User: Which surface does this 91-residue minibinder cover? Its target comes from the periplasmic amino acid-binding protein of a gammaproteobacterial hydrophobic amino acid ABC transporter.

Target: MSLKLKTMTLHVVIAGCMSMAFYAQADVKIGVAGPFTGPNATYGAQYWKGASQAVADINAAGGIKGEKIVLVQGDDACEPKQAVAVANRLVDEAKVSAVVGHFCSSSTMPASEVYDEAGILTITPGSTNPQITERGMKDLFRMCGP

Starting binder: DESEKVKEVIEEFKEFIKELFENSEDNFGMPVSEVIYLLKNDEEFFNSFLGMLATAFAILVAKKKDISEEEKKELQEYWENKVLPALEALQ

A model of the two together, with the target as the first chain:
Amino acid sequence: MSLKLKTMTLHVVIAGCMSMAFYAQADVKIGVAGPFTGPNATYGAQYWKGASQAVADINAAGGIKGEKIVLVQGDDACEPKQAVAVANRLVDEAKVSAVVGHFCSSSTMPASEVYDEAGILTITPGSTNPQITERGMKDLFRMCGP
Amino acid sequence: DESEKVKEVIEEFKEFIKELFENSEDNFGMPVSEVIYLLKNDEEFFNSFLGMLATAFAILVAKKKDISEEEKKELQEYWENKVLPALEALQ
Repeated sequence: MSLKLKTMTLHVVIAGCMSMAFYAQADVKIGVAGPFTGPNATYGAQYWKGASQAVADINAAGGIKGEKIVLVQGDDACEPKQAVAVANRLVDEAKVSAVVGHFCSSSTMPASEVYDEAGILTITPGSTNPQITERGMKDLFRMCGP
Repeated sequence: DESEKVKEVIEEFKEFIKELFENSEDNFGMPVSEVIYLLKNDEEFFNSFLGMLATAFAILVAKKKDISEEEKKELQEYWENKVLPALEALQ
């Protein structure tokens, strides 16, 4: 069973975003941060595939209020120092409105300090291994960040 | 006490989820029972689905003008306390 998202249709549309008439509107930049190199790169690639599909579908349907969604990838290789550097780049250089990520808790915790200071929403995809296991405590580190 | 913007994002996200599953053949090319099966049994499908949901949620928040830091934190907590546990329960 390959990527099932390839069959998603154009009608995945967020309500209230129906206009092709406003091509002059600013892009909405969403950071996608995680391991795109290193031993965990398979997880980063999987998250990226889903994110890319969602954005492709939403943009094909006219974006949000005519604003296109642009993804900005940030590779932290699941390393703490690289996660901080990625977070600073997404905040300061790319100026993203929100971040999907990070993946490894060792990356998410230090990066969250950057995002919290900047007021940037972070949405973490969850556990490092989505197998049928009890993981309840890993994602609690995402909540506080201080 | 939830703000109106927080309530609106949550309701829009719930509606997105409802639409995704109610039209599973259009959205996934398969009936909902197969989607649920893959979410429980296929790691790659699950992770791609998480990427899609996380991105959709982030987009819904990003479209809300002038959302406060407190409101963003409430939405992060909703994702972490309601959405992620529900998805992990499928696993």

Model: The binder's fourth helix lies along the target helix bearing Gln46 to Ala54 and over a hydrophobic patch including Ile30, Ile64, Leu121 and Ile123. Its fifth helix follows the target loop from Gly119 to Gly126. All structures and outcomes here are computed rather than measured, so real binding may differ.

User: Should Ser48Glu in the binder be considered a gain-of-binding mutant?

Model: Yes, it is predicted to gain binding, and becomes the running best. This fourth-helix position trades a hydrogen bond to the backbone of target Gln46 for packing on Gln46 and Lys49. The pose shifts, and a new salt bridge to Lys49 plausibly explains the gain.

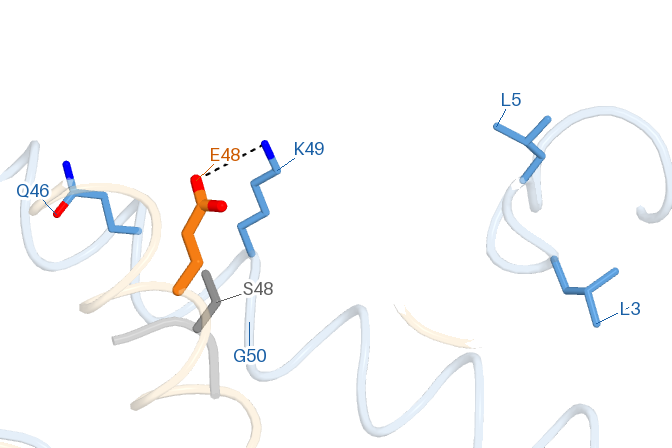
Ser48Glu, with the old side chain gray, the new one orange, and target residues including Gln46 and Lys49 blue. The close-ups each come from a single predicted structure, whose polar contacts are dashed; only those that persist from model to model count as bonds in the text.

User: Tell me if adding Met52Ser, Lys72Arg, Glu80Asp and Lys82Arg compromises binding.

Model: No, predicted binding is intact, and the running best stands. Binder Ser52 hydrogen-bonds to the backbone of target Gly50, and Arg72 forms a salt bridge with target Asp116. Lost packing on target Ala54 and a lost hydrogen bond to Thr122 may offset these additions.

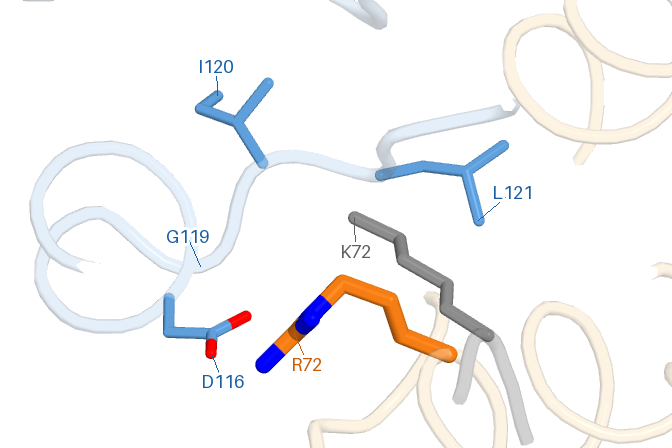
Lys72Arg beside target Asp116, Gly119 and Leu121.

User: How would Asp26Ser, Ala58Tyr, Leu87Glu and Glu88Asp change engagement with the target?

Model: They greatly weaken predicted engagement. Binder Ala58 only grazes a pocket around target Ile30, Ala98 and Leu121. Tyrosine packs there, but the pose shifts and binder Ile59 leaves Ile30, suggesting that a rigid ring fits poorly. Shortening Glu88 also removes its contact with target Ser127.

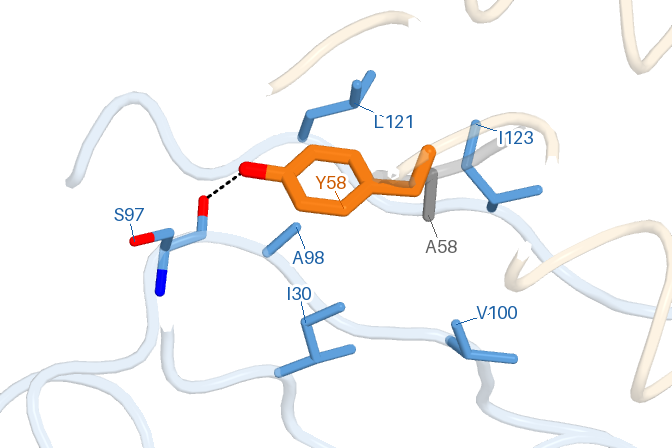
Ala58Tyr among target Ile30, Ser97, Ala98 and Leu121.

User: Can you tell me whether Glu48Gly, Gly51Asn, Lys82Arg and Leu84Ile damage the interface?

Model: Yes, binding is expected to suffer badly. Binder Asn51 and Ile84 rest on target Tyr47 and Pro125 respectively, but glycine at 48 erases the salt bridge to target Lys49, probably part of the cost.

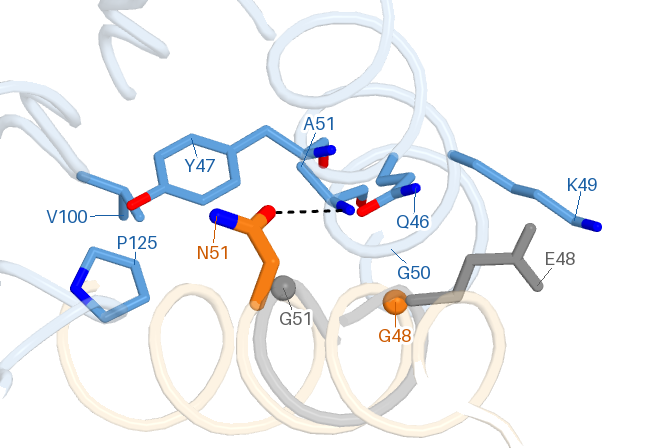
Gly51Asn and Glu48Gly near target Gln46, Tyr47 and Lys49.

User: Assess whether the mutant with Ala54Phe, Thr55Gly, Ala58Ile and Leu90Tyr is likely to gain or lose affinity.

Model: It is predicted to lose much affinity. Binder Phe54 and Ile58 add hydrophobic contacts around target Val100, while Gly55 gives up threonine's packing on target Ala51 and Ala54. The pose shifts, so the larger side chains may be displacing the helix.

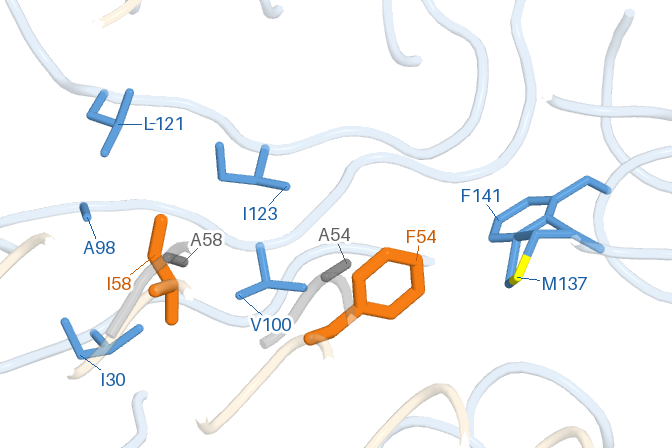
Ala58Ile and Ala54Phe with target Ile30, Val100 and Ile123.

User: State whether Asn27Asp, Gly51Ser, Ala54Glu and Ile59Val are favourable or unfavourable for binding.

Model: Unfavourable, as modelled. Ser51 gains hydrogen bonds to the target backbone, but Asp27 approaches the like-charged target Asp57, and Val59 no longer reaches target Ile64. Glu54 also puts a charge against target Val100 and Ile123, where shedding water is probably costly.

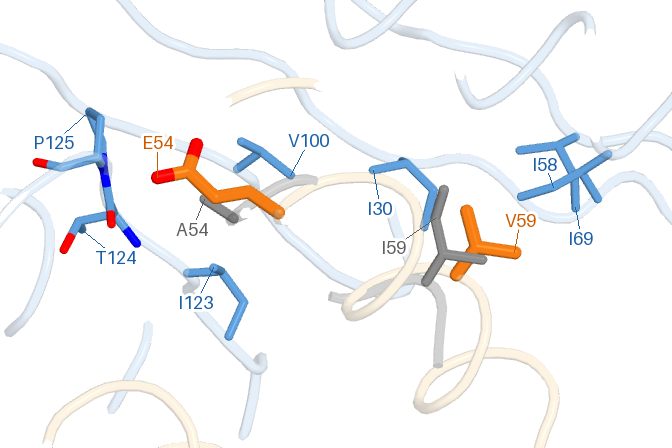
Ile59Val and Ala54Glu with target Ile30, Ile69, Val100 and Ile123.

User: Should Asp1Ser, Phe16Tyr, Met52Gly and Glu69Gln count as a gain-of-binding mutant?

Model: Yes, predicted binding improves, and all four edits join the running best. Gln69, in the fifth helix, adds a hydrogen bond to the backbone of target Gly119. Gly52 drops methionine's packing on target Gly50 and Ala54, perhaps letting the helices settle as the pose shifts. Tyr16 just brushes the target, and no edit can be credited alone.

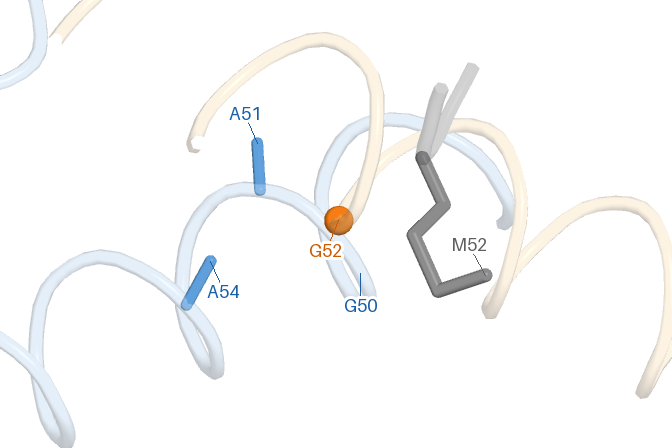
Met52Gly opposite target Gly50, Ala51 and Ala54.

User: Tell me if Gln76Arg compromises binding.

Model: No, modelled binding is intact, though the edit is not kept. This fifth-helix position exchanges hydrogen bonding with target Thr122 for a salt bridge to target Asp116, apparently an even trade.

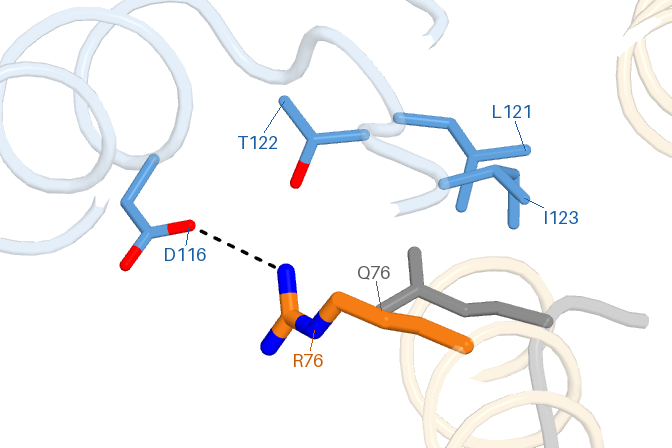
Gln76Arg near target Asp116 and Thr122.

User: How would Phe45Ala, Glu48Pro, Ala54Val and Glu88Asp change engagement?

Model: They are predicted to weaken it. Pro48 forfeits the salt bridge to target Lys49 and may strain the fourth helix. Binder Val54 leans on target Val100 and Ile123, whereas alanine sits on Pro125.

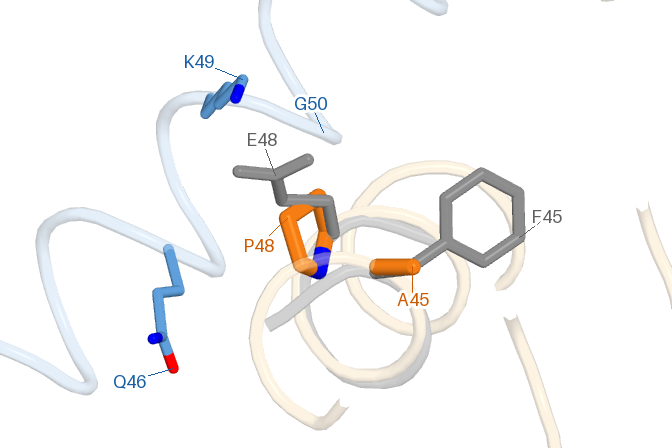
Glu48Pro and Phe45Ala near target Gln46 and Lys49, with the old binder overlaid on the new pose.

User: Would Phe28Tyr, Gly29Ser, Leu50Ile and Ala58Ser damage the interface?

Model: No, binding is expected to hold, and the running best is unchanged. Binder Ile50 keeps hydrophobic contact with target Pro125 and adds Tyr47. Ser58, small like alanine, only skims the pocket, while positions 28 and 29 stay off the target.

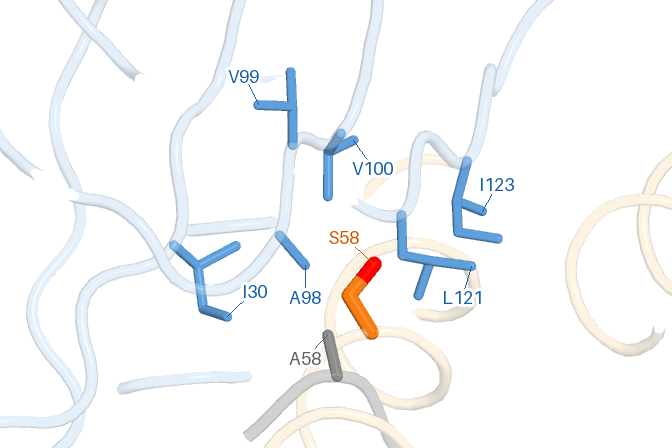
Ala58Ser among target Ile30, Ala98, Val100 and Ile123.

User: Assess whether Asn27Tyr, Glu34Lys, Leu60Phe and Lys63Ser are likely to raise or lower affinity.

Model: They raise predicted affinity, making this mutant the running best. Tyr27, in the second helix, now lies against target Asp57, and Phe60 reaches target Ile64, which Ser63 still touches. Binder Ala62 also meets target Ser97, while Lys34 makes no lasting contact. The two rings plausibly broaden the interface, though neither is tested alone.

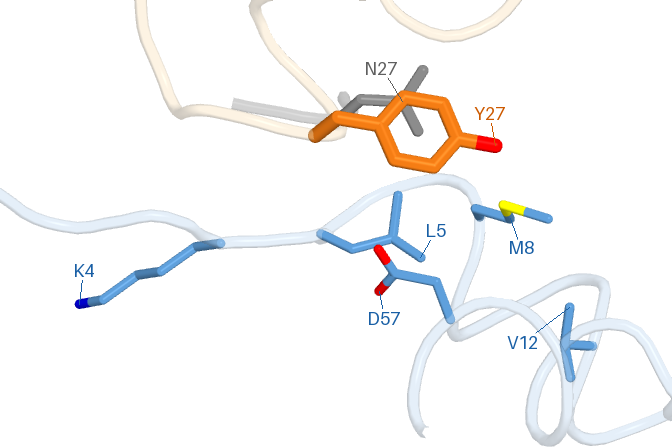
Asn27Tyr with target Lys4, Leu5 and Asp57.

User: State whether Tyr27Phe, Phe28Pro, Gly51Ala and Val61Ala are favourable or unfavourable.

Model: Unfavourable for predicted binding. Without its hydroxyl, the ring at 27 leaves target Asp57, and Ala61 scarcely reaches target Leu121, where valine packs. Binder Ala51 meets target Tyr47 as binder Asn47 loses it, hinting that even a methyl group crowds this spot.

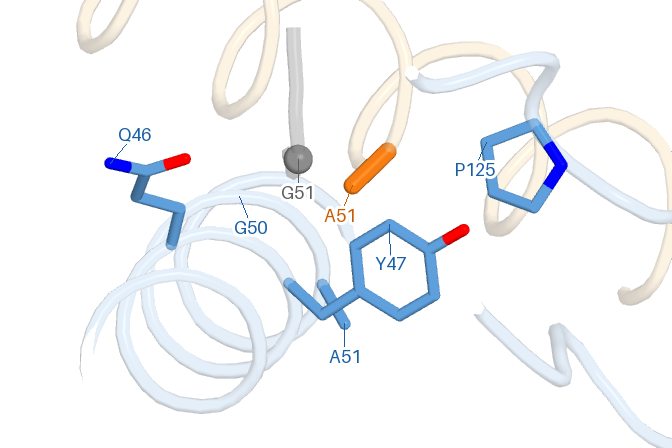
Gly51Ala facing target Tyr47, Gly50 and Ala51.

User: Should Glu25Val, Asp42Asn, Gly52Pro and Ala62Ser be considered a gain-of-binding mutant?

Model: No, predicted binding falls sharply. Pro52 touches target Leu3 and Gly50, but proline cannot donate a helical hydrogen bond and may distort the fourth helix. Further along it, Ile59 loses target Ile30, Phe60 loses target Ile64, and position 62 loosens from target Ser97.

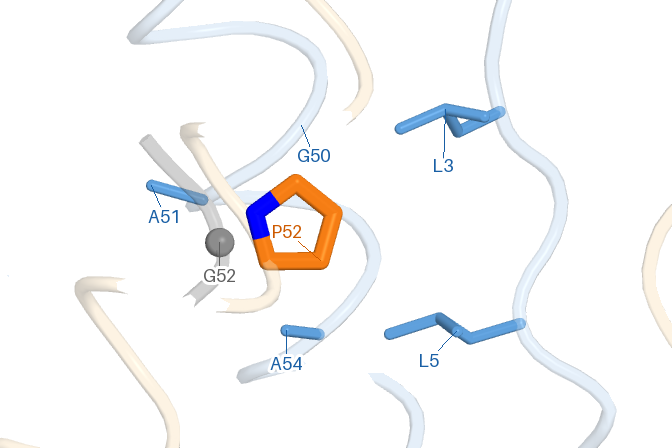
Gly52Pro beside target Leu3, Gly50 and Ala54.

User: Tell me if Glu2Tyr, Asp26Phe, Gln76Arg and Lys82Glu compromise binding.

Model: Yes, computed binding is compromised. The pose shifts, Phe26 replaces Tyr27 against target Asp57, and binder Ala62 leaves target Ser97. Arg76 only grazes target Asp116 here, with no salt bridge to compensate.

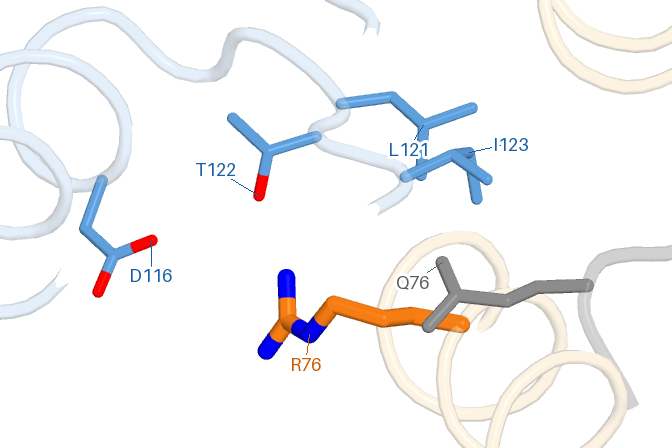
Gln76Arg with target Asp116, Leu121 and Thr122.

User: How would Glu25Asp change engagement?

Model: It leaves predicted engagement unchanged and is not carried forward. Neither acid holds a target contact from this second-helix position, so side-chain length seems to matter little.

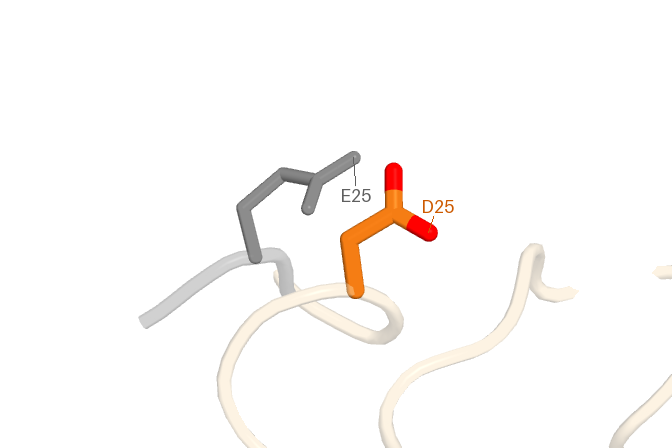
Glu25Asp, with no target residue close enough to draw.

User: Can you tell me whether Tyr27Trp, Glu44Asn, Leu50Arg and Gln69Thr damage the interface?

Model: Yes, binding is predicted to suffer. The ring at 27 moves from target Asp57 to Gln53, Thr69 lacks the hydrogen bond to target Gly119, and Arg50 brings charge onto the nonpolar target Pro125. A new hydrogen bond from Asn44 to target Gln46 apparently cannot make up the difference.

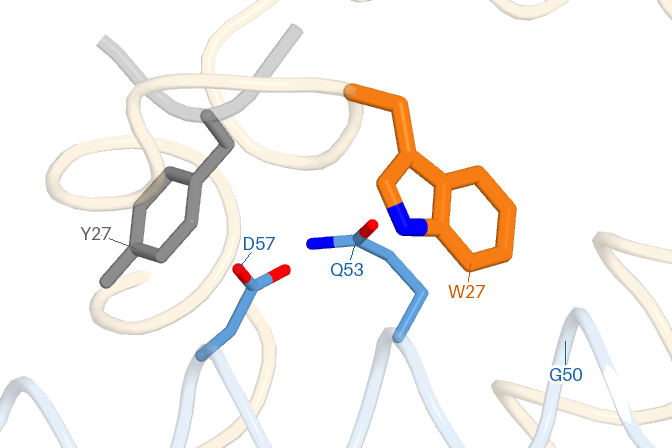
Tyr27Trp near target Gln53 and Asp57, with the old binder overlaid on the new pose.

User: Assess whether Leu38Phe, Glu44Arg, Leu50Val and Leu84Gly are likely to raise or lower affinity.

Model: Neither; predicted affinity holds, as does the running best. Arg44 still lies on target Gln46 despite the reversed charge, and Val50 preserves nonpolar contact with target Pro125. Binder Leu84 has only glancing contacts to lose.

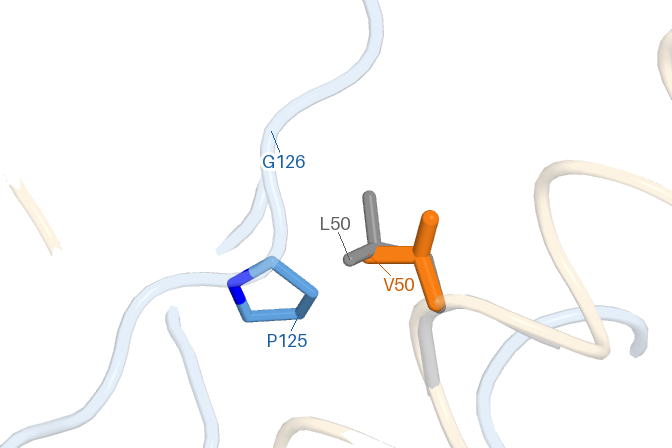
Leu50Val by target Pro125 and Gly126, with the old binder overlaid on the new pose.

User: State whether Asp26Tyr, Glu44Ser, Phe45Tyr and Ala58Met are favourable or unfavourable.

Model: Neither; the prediction is neutral, and none is kept. Met58 fills the pocket by target Ala98, Val100, Leu121 and Ile123, though binder Ala62 loses target Ser97. Flexible methionine may adapt where tyrosine and branched isoleucine cannot.

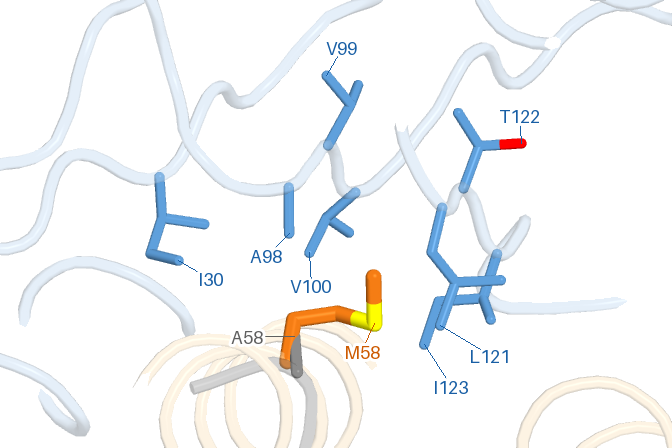
Ala58Met among target Ala98, Val100, Leu121 and Ile123.

User: Should Glu44Leu, Glu48Trp, Gln76Tyr and Leu84His count as a gain-of-binding mutant?

Model: No, it is predicted to lose binding. Trp48 spreads along the target helix from Gln46 to Gln53, and Leu44 reaches target Thr42. That packing seems not to repay losing both the salt bridge to target Lys49 and binder Asn47's hydrogen bond to Gln46.

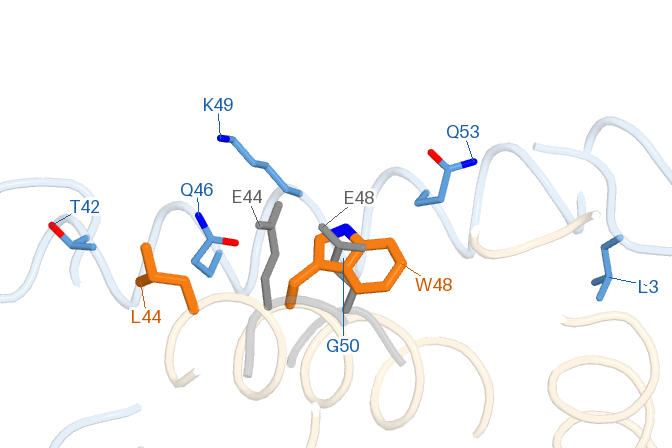
Glu48Trp and Glu44Leu along target Thr42, Gln46, Lys49 and Gln53.

User: Which design is best overall?

Model: The one combining Ser48Glu; Asp1Ser, Phe16Tyr, Met52Gly and Glu69Gln; and Asn27Tyr, Glu34Lys, Leu60Phe and Lys63Ser. It is predicted to bind far better than the start, with a confidently modelled interface.

Final binder: SESEKVKEVIEEFKEYIKELFENSEDYFGMPVSKVIYLLKNDEEFFNEFLGGLATAFAIFVASKKDISQEEKKELQEYWENKVLPALEALQ

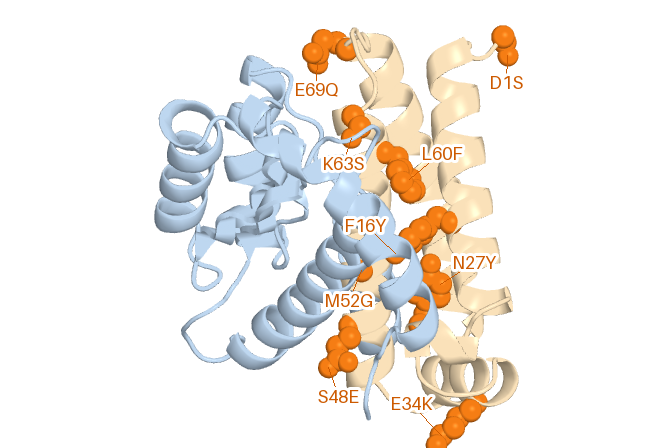
The final complex, with the target pale blue, the binder pale orange, and side chains differing from the start as orange spheres.

User: What does this target want from a binder?

Model: The predictions favour a hydrophobic fourth-helix face, with binder Phe57, Ile59, Phe60 and Val61 covering target Ile123, Ile30, Ile64 and Leu121, and an aliphatic residue at 50 on target Pro125. Around it, they favour binder Glu48 paired with target Lys49, Asn47 hydrogen-bonded to target Gln46, and Tyr27 against target Asp57. Binder Gln69, Lys72 and Trp79 supply hydrogen bonds to the target loop's backbone.

Where the fourth helix lies closest, they favour small residues: glycine at 51 and 52 and alanine at 54 and 58, although 58 tolerates serine or methionine. They argue against proline in this helix, enlarging 51 or 54, rigid or branched bulk at 58, charge on the hydrophobic patch, and giving up the salt bridge at 48. Most of these preferences are inferred from grouped edits; only Ser48Glu shows a predicted gain on its own.